A helical protein surface that mixes exposed aliphatic side chains with acids and hydroxyl groups poses a chemical problem: a binder must cover the nonpolar parts without stranding the polar groups beside them. Such a surface was the site here, on an Hpt domain-containing protein from Ferrimonas, and the binder was a helical miniprotein of 67 residues. All structures and outcomes below were computed, and none was measured.

Target sequence: MAVILNETCIDNLAADAGEDLLGELITVFIDEMEHRQEQVREANVMGQYQELAHSIKGSALTFGADALAEIAKEIEHRSKDQDQEVTAKLPELELCLKQTREQYQNYLNKLP

Starting binder sequence: HHSSRRRRRERRRAKIIAQLREALKELREALKNGDSPEDQKRIYELNDELIDTLKDFRKARREAAEQ

Modelled complex:
């Protein structure tokens, strides 16, 4: 089972960008995921699902949100294939977005 | 010289950090302001730019670790 927050990936980001930018990076990721959660609620066609999932997957992989990346990857794949069952996966995506934002907010709150 | 390679890596990192700060600023501003279709398109574009910048960090660090 993929993790919600991959601390090794976060440590790598901190090592490259510096500790002073890590908080801002996490803040932007949280804000982006909130925006995406709103977009998921409004989406109603396959092209929208595919575009949203592609973007979420890219950000999630970069920031170490591996569980979110896996769900996004599945939704992107099903949307590309015009698989109507993708709509049954959207509540799972919304839940994972919420859980991911919570974990990254908790991590952000613990930063010095 | 090995010190020359180190200085090139340091300048590349500095350039990537500058790009990252600009992308973060632009994305934060777009997220605060954007509900129009044009704003949403810009948010997608800025997100791609941020991700590409972070991939450059990951690539640069991977290359350094292999040395």
């Amino acid at each position: 089972m993929a993790v919600i927050l991959n601390e090794t990936c976060i440590d790598n980001l901190a090592a490259d960008a510096g500790e002073d930018l890590l908080g801002e990076l996490i803040t932007v990721f949280i804000d982006e995921m909130e925006h995406r959660q709103e977009q998921v609620r409004e989406a109603n066609v396959m092209g929208q699902y595919q575009e949203l999932a592609h973007s979420i997957k890219g950000s999630a992989l970069t920031f170490g949100a591996d569980a979110l990346a896996e769900i996004a990857k599945e939704i992107e794949h099903r949307s590309k294939d015009q698989d109507q069952e993708v709509t049954a996966k959207l509540p799972e995506l919304e839940l994972c977005l919420k859980q991911t934002r919570e974990q990254y907010q908790n991590y952000l709150n613990k930063l010095p | 010289h090995h010190s020359s390679r180190r200085r090139r890596r340091e300048r590349r990192r500095a350039k990537i950090i500058a790009q990252l700060r600009e992308a973060l600023k632009e994305l934060r501003e777009a997220l605060k302001n954007g509900d129009s279709p044009e704003d949403q398109k810009r948010i997608y574009e800025l997100n791609d730019e941020l991700i590409d910048t972070l991939k450059d960090f990951r690539k640069a660090r991977r290359e350094a670790a292999e040395q």

Each trial mutated the running best, initially the starting binder, and was compared with it. Mutated residues always belong to the binder, and target residues are marked as such.

Trial 1 changed Arg28 to Asn in the first helix, where the arginine formed a salt bridge with target Glu24 and lay against target Val28. The mutation yielded a binder predicted to grip the target less firmly than the running best. No reliable pose emerged. Short, neutral asparagine probably replaced neither the charge nor the reach of arginine.

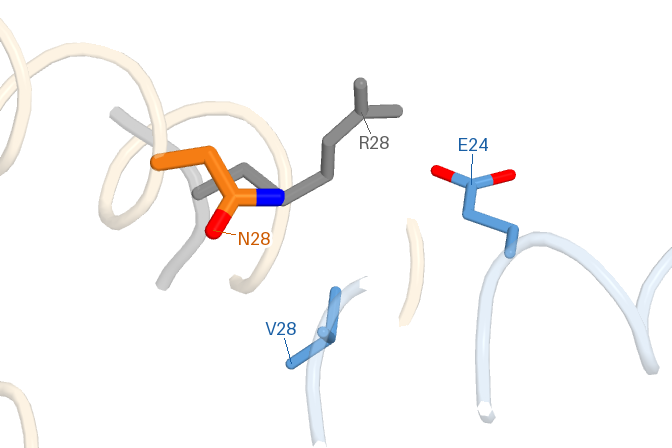
Arg28 to Asn, laid onto the earlier pose near target Glu24 and Val28, with the old side chain gray, the new one orange and target residues blue. Each close-up shows one of several predicted models, with close polar atoms joined by dashes; the description keeps to bonds found in a majority of the models.

Trial 2 combined Arg13 to Lys with Leu27 to Val, both in the first helix. Arg13 grazed target Ala15 and Asp16, and Leu27 rested on target Val28. This variant was predicted to bind more loosely, and its placement was uncertain. Lysine preserved the charge, so shortening Leu27 may have mattered more, although the mutations were not separated.

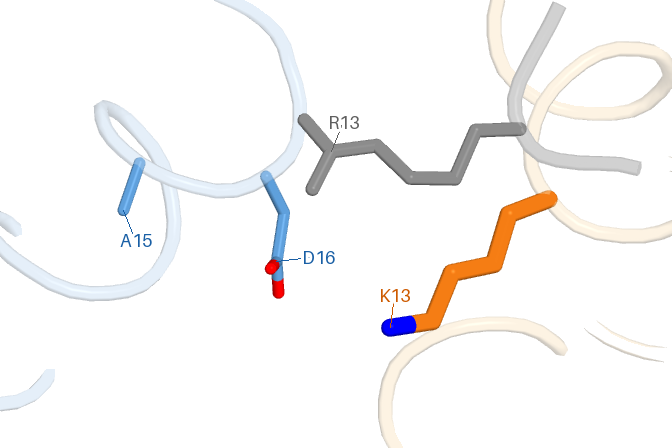
Arg13 to Lys, with target Ala15 and Asp16.

Trial 3 paired Leu27 to Glu with Arg28 to Phe. Both original residues covered target Val28, and the arginine also bridged to target Glu24. The model indicated impaired binding and gave no dependable pose. Adding an acid and removing a base probably suited this acidic helix poorly.

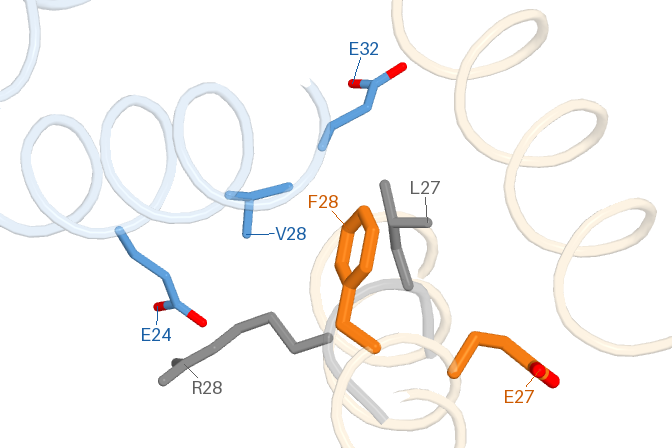
Leu27 to Glu and Arg28 to Phe, laid onto the earlier pose near target Glu24, Val28 and Glu32.

Trial 4 made Arg13 to Asn and Tyr44 to Thr. Arg13 lay at the fringe of the site, whereas Tyr44, in the second helix, packed against target Arg36, Glu51 and Ser55. With both in place, predicted engagement was worse than for the running best. The binder could not be placed with confidence, plausibly because threonine cannot span the surface that the ring covered.

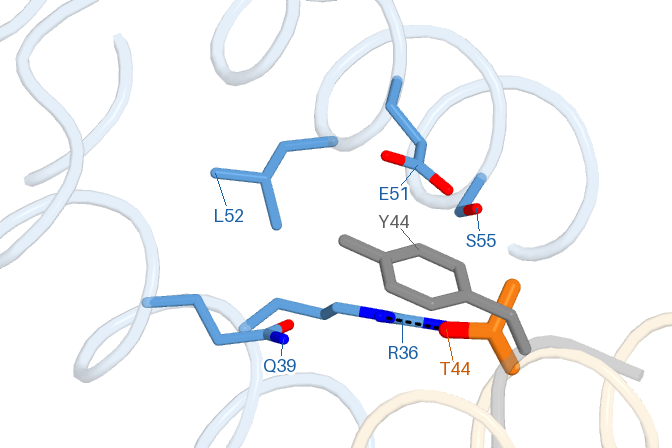
Tyr44 to Thr, with target Arg36, Gln39, Glu51, Leu52 and Ser55.

Trial 5 changed Arg58 to Ile in the second helix, where the arginine only brushed target Asp16. The variant was expected to bind more strongly and became the running best. Ile58 packed against target Leu13, suggesting that a nonpolar contact was worth more than a loosely placed charge. Elsewhere, binder Arg21 gained a salt bridge to target Glu24 and binder Tyr44 a hydrogen bond to target Gln39, while binder Arg61 left target Ala15.

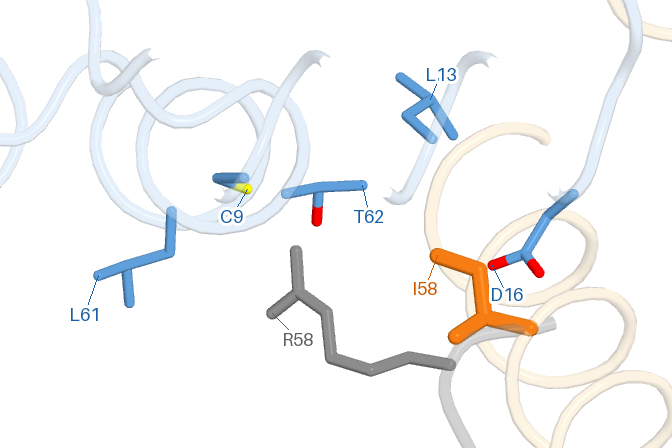
Arg58 to Ile, with target Leu13, Asp16 and Thr62.

Trial 6 combined Arg28 to Gln with Leu54 to Phe. Arg28 now touched target Val28, and Leu54, in the second helix, sat against target Leu25, Thr62 and Phe63. With these mutations, predicted binding was far poorer, and no trustworthy pose was found. The ring may have crowded the nonpolar patch, but every earlier variant lacking Arg28 had also lost ground.

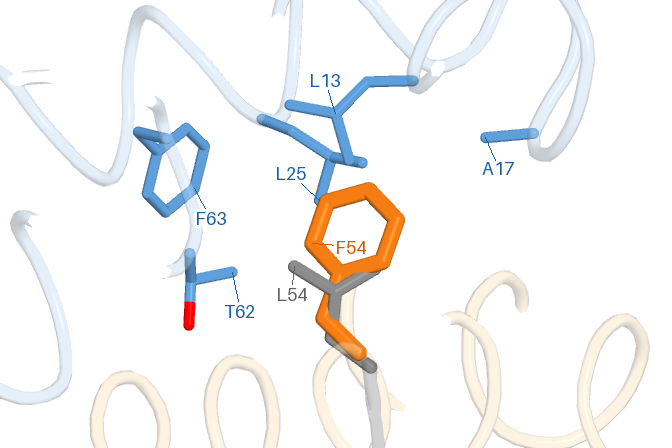
Leu54 to Phe, with target Leu13, Leu25, Thr62 and Phe63.

Trial 7 changed Leu24 to Phe in the first helix, where the leucine nestled among target Glu24, Leu25 and Val28. This yielded a binder with a much weaker predicted grip and no settled pose. The mutation stood alone, and the likeliest explanation was that a broad, rigid ring did not fit between the helices.

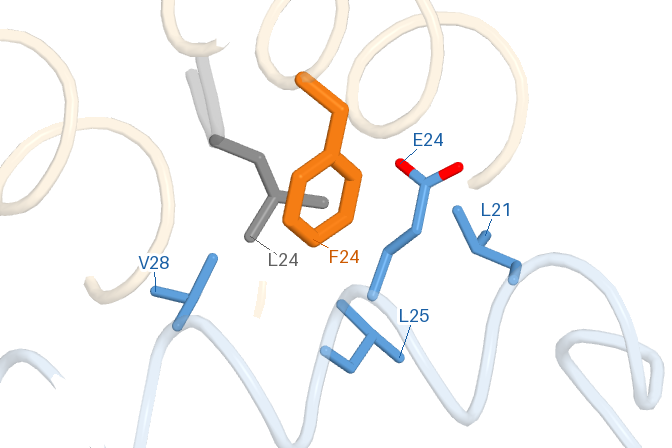
Leu24 to Phe, with target Leu21, Glu24, Leu25 and Val28.

Trial 8 changed Gly34 to Asn in the loop between the helices, which made only glancing contact with target His35. The variant was predicted to bind far more loosely and could not be positioned reliably. So slight a contact did not explain this, though the turn may have needed glycine's backbone freedom.

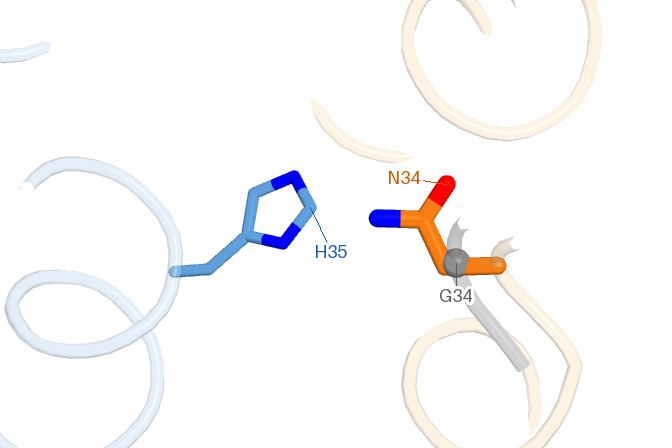
Gly34 to Asn, laid onto the earlier pose near target His35.

Trial 9 made Asn47 to Ser and Arg61 to Asn in the second helix. Asn47 hydrogen-bonded to target Glu32, Ser55 and Ser59, and Arg61 formed a salt bridge with target Asp16. The model indicated improved binding, and both mutations were carried forward. Ser47 kept the bond to target Glu32, and Asn61 lay against target Asp16 without a salt bridge. The sparser polar contacts did not explain the gain, although a smaller residue at position 47 may have let the helix seat more comfortably.

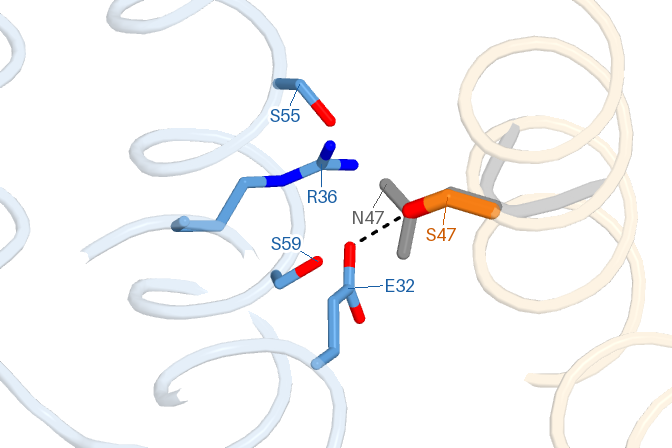
Asn47 to Ser, with target Glu32, Arg36, Ser55 and Ser59.

Trial 10 paired Leu31 to Gly with Tyr44 to Trp. Leu31, late in the first helix, covered target Asp31, Glu32 and His35. Tyr44 lay on target Arg36, Glu51, Leu52 and Ser55 and hydrogen-bonded to target Gln39. With both in place, predicted engagement was far worse. The pose shifted: Gly31 made no lasting contact, and Trp44 moved to target Asp31 and His35, hydrogen-bonding to the latter. Despite new salt bridges elsewhere, binder Leu24 and Arg28 left target Val28, and binder Asp48 approached the like charge of target Glu32. The indole may have been drawn into the space that leucine vacated.

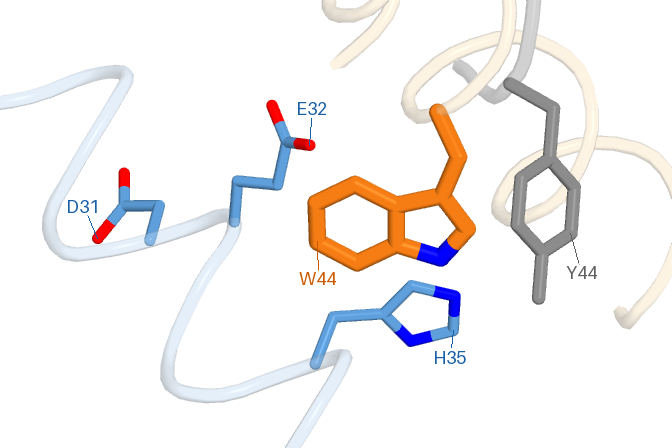
Tyr44 to Trp, with the old binder laid onto the new pose near target Asp31, Glu32 and His35.

Trial 11 made Ile51 to Asn and Phe57 to Leu in the second helix. Ile51 rested on target Gly58, Ser59 and Thr62, and Phe57 on target Asp16 and Ala17. The variant was expected to bind more strongly and became the running best. Asn51 hydrogen-bonded to target Ser59 while still touching target Thr62, Leu57 kept the ring's partners, and binder Ile58 moved from target Leu13 to Asp16. An amide plausibly suited the hydroxyl-rich surface, but neither mutation was tested alone.

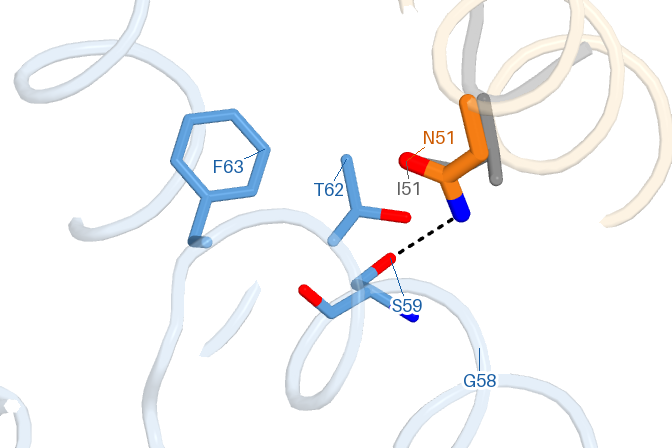
Ile51 to Asn, with target Gly58, Ser59, Thr62 and Phe63.

Trial 12 revisited these positions with Asn51 to Thr and Leu57 to Tyr, replacing the partners of target Ser59 and Thr62 and of target Asp16 and Ala17, respectively. Predicted binding was far poorer. Thr51 kept the bond to target Ser59 but exchanged target Thr62 for Gly58. Tyr57 hydrogen-bonded to the backbone of target Asp16 but left target Ala17. Binder Ile17 and Ile58 also lost their hold on target Leu21 and Asp16, so hydrogen bonding apparently did not offset the lost packing.

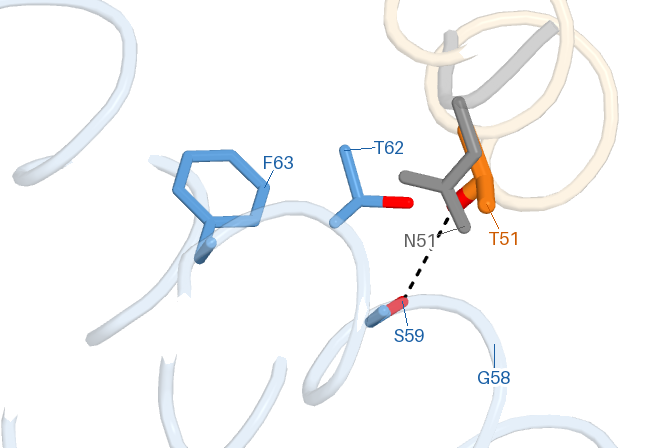
Asn51 to Thr, with target Gly58, Ser59, Thr62 and Phe63.

Trial 13 combined Tyr44 to Lys with Asn61 to Arg. Tyr44 lay across the patch around target Arg36 and Gln39, and Asn61 now hydrogen-bonded to the side chain and backbone of target Asp16. The pair yielded a binder predicted to grip much less firmly. Arg61 restored its salt bridge to target Asp16, but Lys44 only skimmed target Arg36, Glu51 and Ser55, and distant contacts with target Leu21 and Glu24 disappeared. A flexible cation was probably a poor substitute for a flat ring beside an arginine.

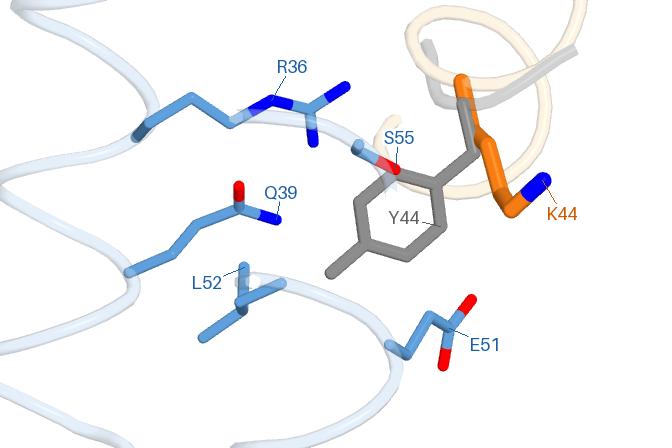
Tyr44 to Lys, with target Arg36, Gln39, Glu51, Leu52 and Ser55.

Trial 14 made Leu50 to Ile and Leu57 to Gly in the second helix. Leu50 lightly touched target Leu25 and Val28, and Leu57 covered target Asp16 and Ala17. The variant was predicted to bind more loosely. Ile50 grazed only target Leu25, and Gly57 had no persistent partner. Binder Arg62 gained a salt bridge to target Asp16, but binder Tyr44 lost target Gln39 and Leu52, and binder Leu54 lost target Phe63. Glycine probably both removed packing and loosened the helix.

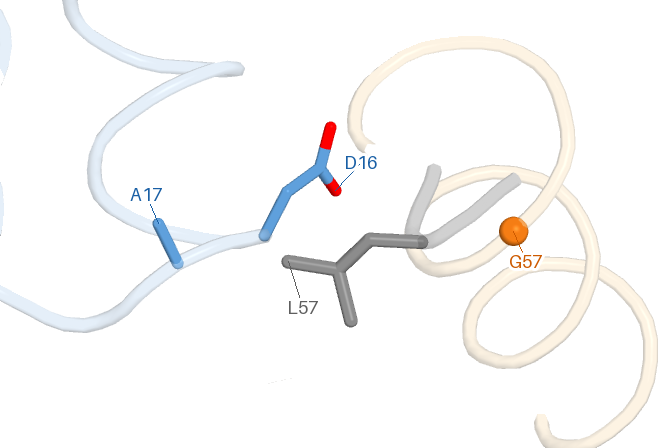
Leu57 to Gly, with target Asp16 and Ala17.

Trial 15 paired Leu24 to Ile with Asn61 to Arg. Leu24 contacted target Glu24, Leu25 and Val28, and Asn61 bonded to target Asp16. The model indicated essentially unaltered binding, and the running best was retained. Ile24 touched only target Leu25, which binder Leu20 now also reached. Arg61 formed a salt bridge with target Asp16 and a hydrogen bond to the backbone of target Ala15. Its apparent tolerance here pointed to Lys44 as the main liability in trial 13.

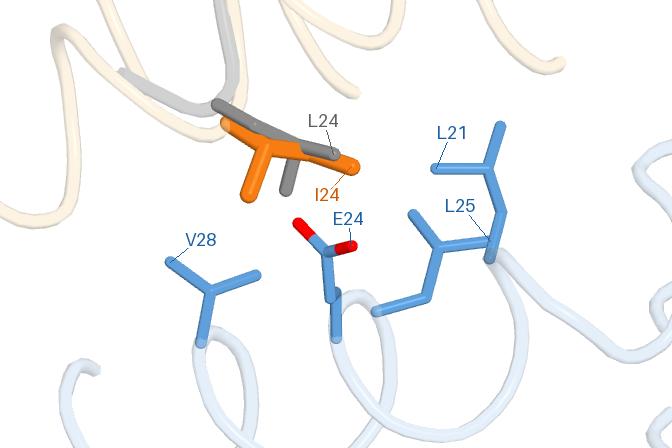
Leu24 to Ile, with target Leu21, Glu24, Leu25 and Val28.

Trial 16 changed Leu24 to Met alone, again at the contact with target Glu24, Leu25 and Val28. With methionine in place, the target was predicted to be engaged about as well as by the running best, which was kept. Met24 preserved the leucine's contacts, and binder Leu20 reached target Leu25. A flexible chain could presumably adapt where phenylalanine could not.

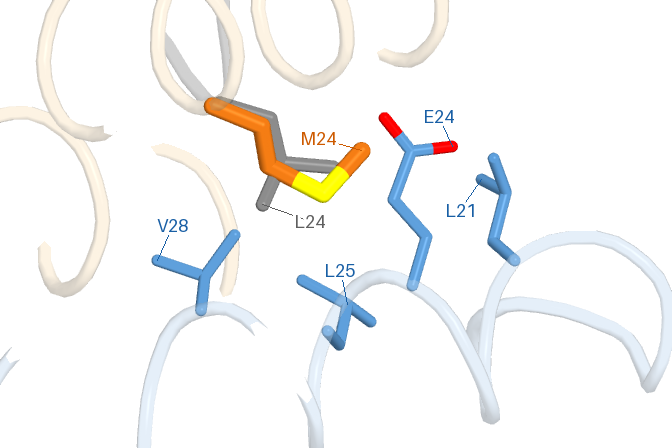
Leu24 to Met, with target Leu21, Glu24, Leu25 and Val28.

Trial 17 combined Leu54 to Ile with Ile58 to His. Leu54 packed against target Leu13, Leu25, Thr62 and Phe63, and Ile58 against target Asp16. The variant was expected to bind more strongly and became the running best. Ile54 retained only target Thr62 and Phe63, and binder Arg21 lost its salt bridge to target Glu24. His58, however, lay against target Leu13 and Asp16 and hydrogen-bonded to the aspartate. Imidazole may have served the nonpolar and acidic neighbors at once, though its contribution was not isolated.

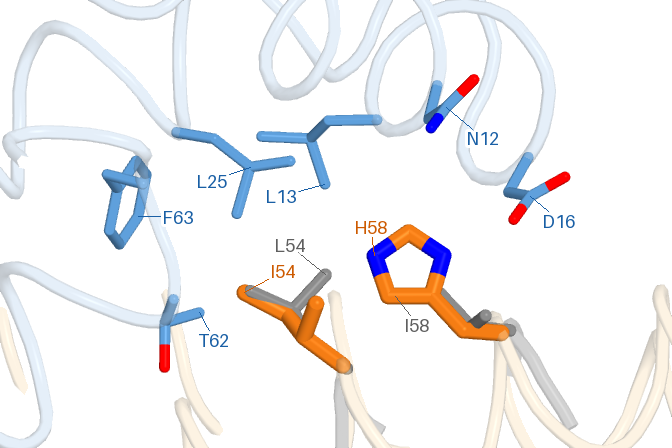
Leu54 to Ile and Ile58 to His, with target Leu13, Asp16, Leu25, Thr62 and Phe63.

This design was the best overall, with a confidently modelled interface and predicted binding far better than at the start. It carried Ser47, Asn51, Ile54, Leu57, His58 and Asn61, all in the second helix.

Final binder sequence: HHSSRRRRRERRRAKIIAQLREALKELREALKNGDSPEDQKRIYELSDELNDTIKDLHKANREAAEQ

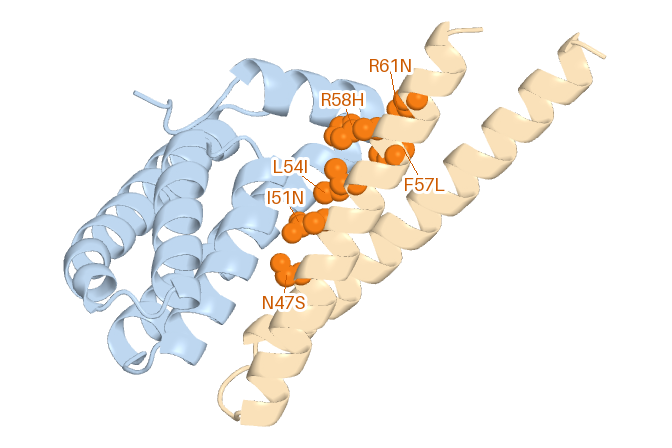
The final complex, with the target pale blue, the binder pale orange and side chains that differ from the start as orange spheres.

The predictions favored a first helix that laid aliphatic side chains at positions 17, 20, 24, 27 and 31 along the target helix from Leu21 to His35. Leucine or methionine suited position 24, isoleucine appeared tolerated, and Arg28 and the loop's Gly34 were best retained. On the second helix, they favored Tyr44 over the patch around target Arg36, with compact polar residues at 47 and 51 facing target Glu32, Ser59 and Thr62. Beyond these, they favored aliphatic residues at 54, against target Thr62 and Phe63, and at 57, against target Ala17. Target Asp16 was well served by His58, which also covered target Leu13, and by asparagine or arginine at 61.

The predictions disfavored phenylalanine at 24 and, on the evidence of paired mutations only, phenylalanine at 54, tyrosine at 57, threonine at 51, valine or glutamate at 27, glycine at 31 or 57, and each replacement tried for Tyr44. New salt bridges did not rescue predicted binding in variants that gave up packing.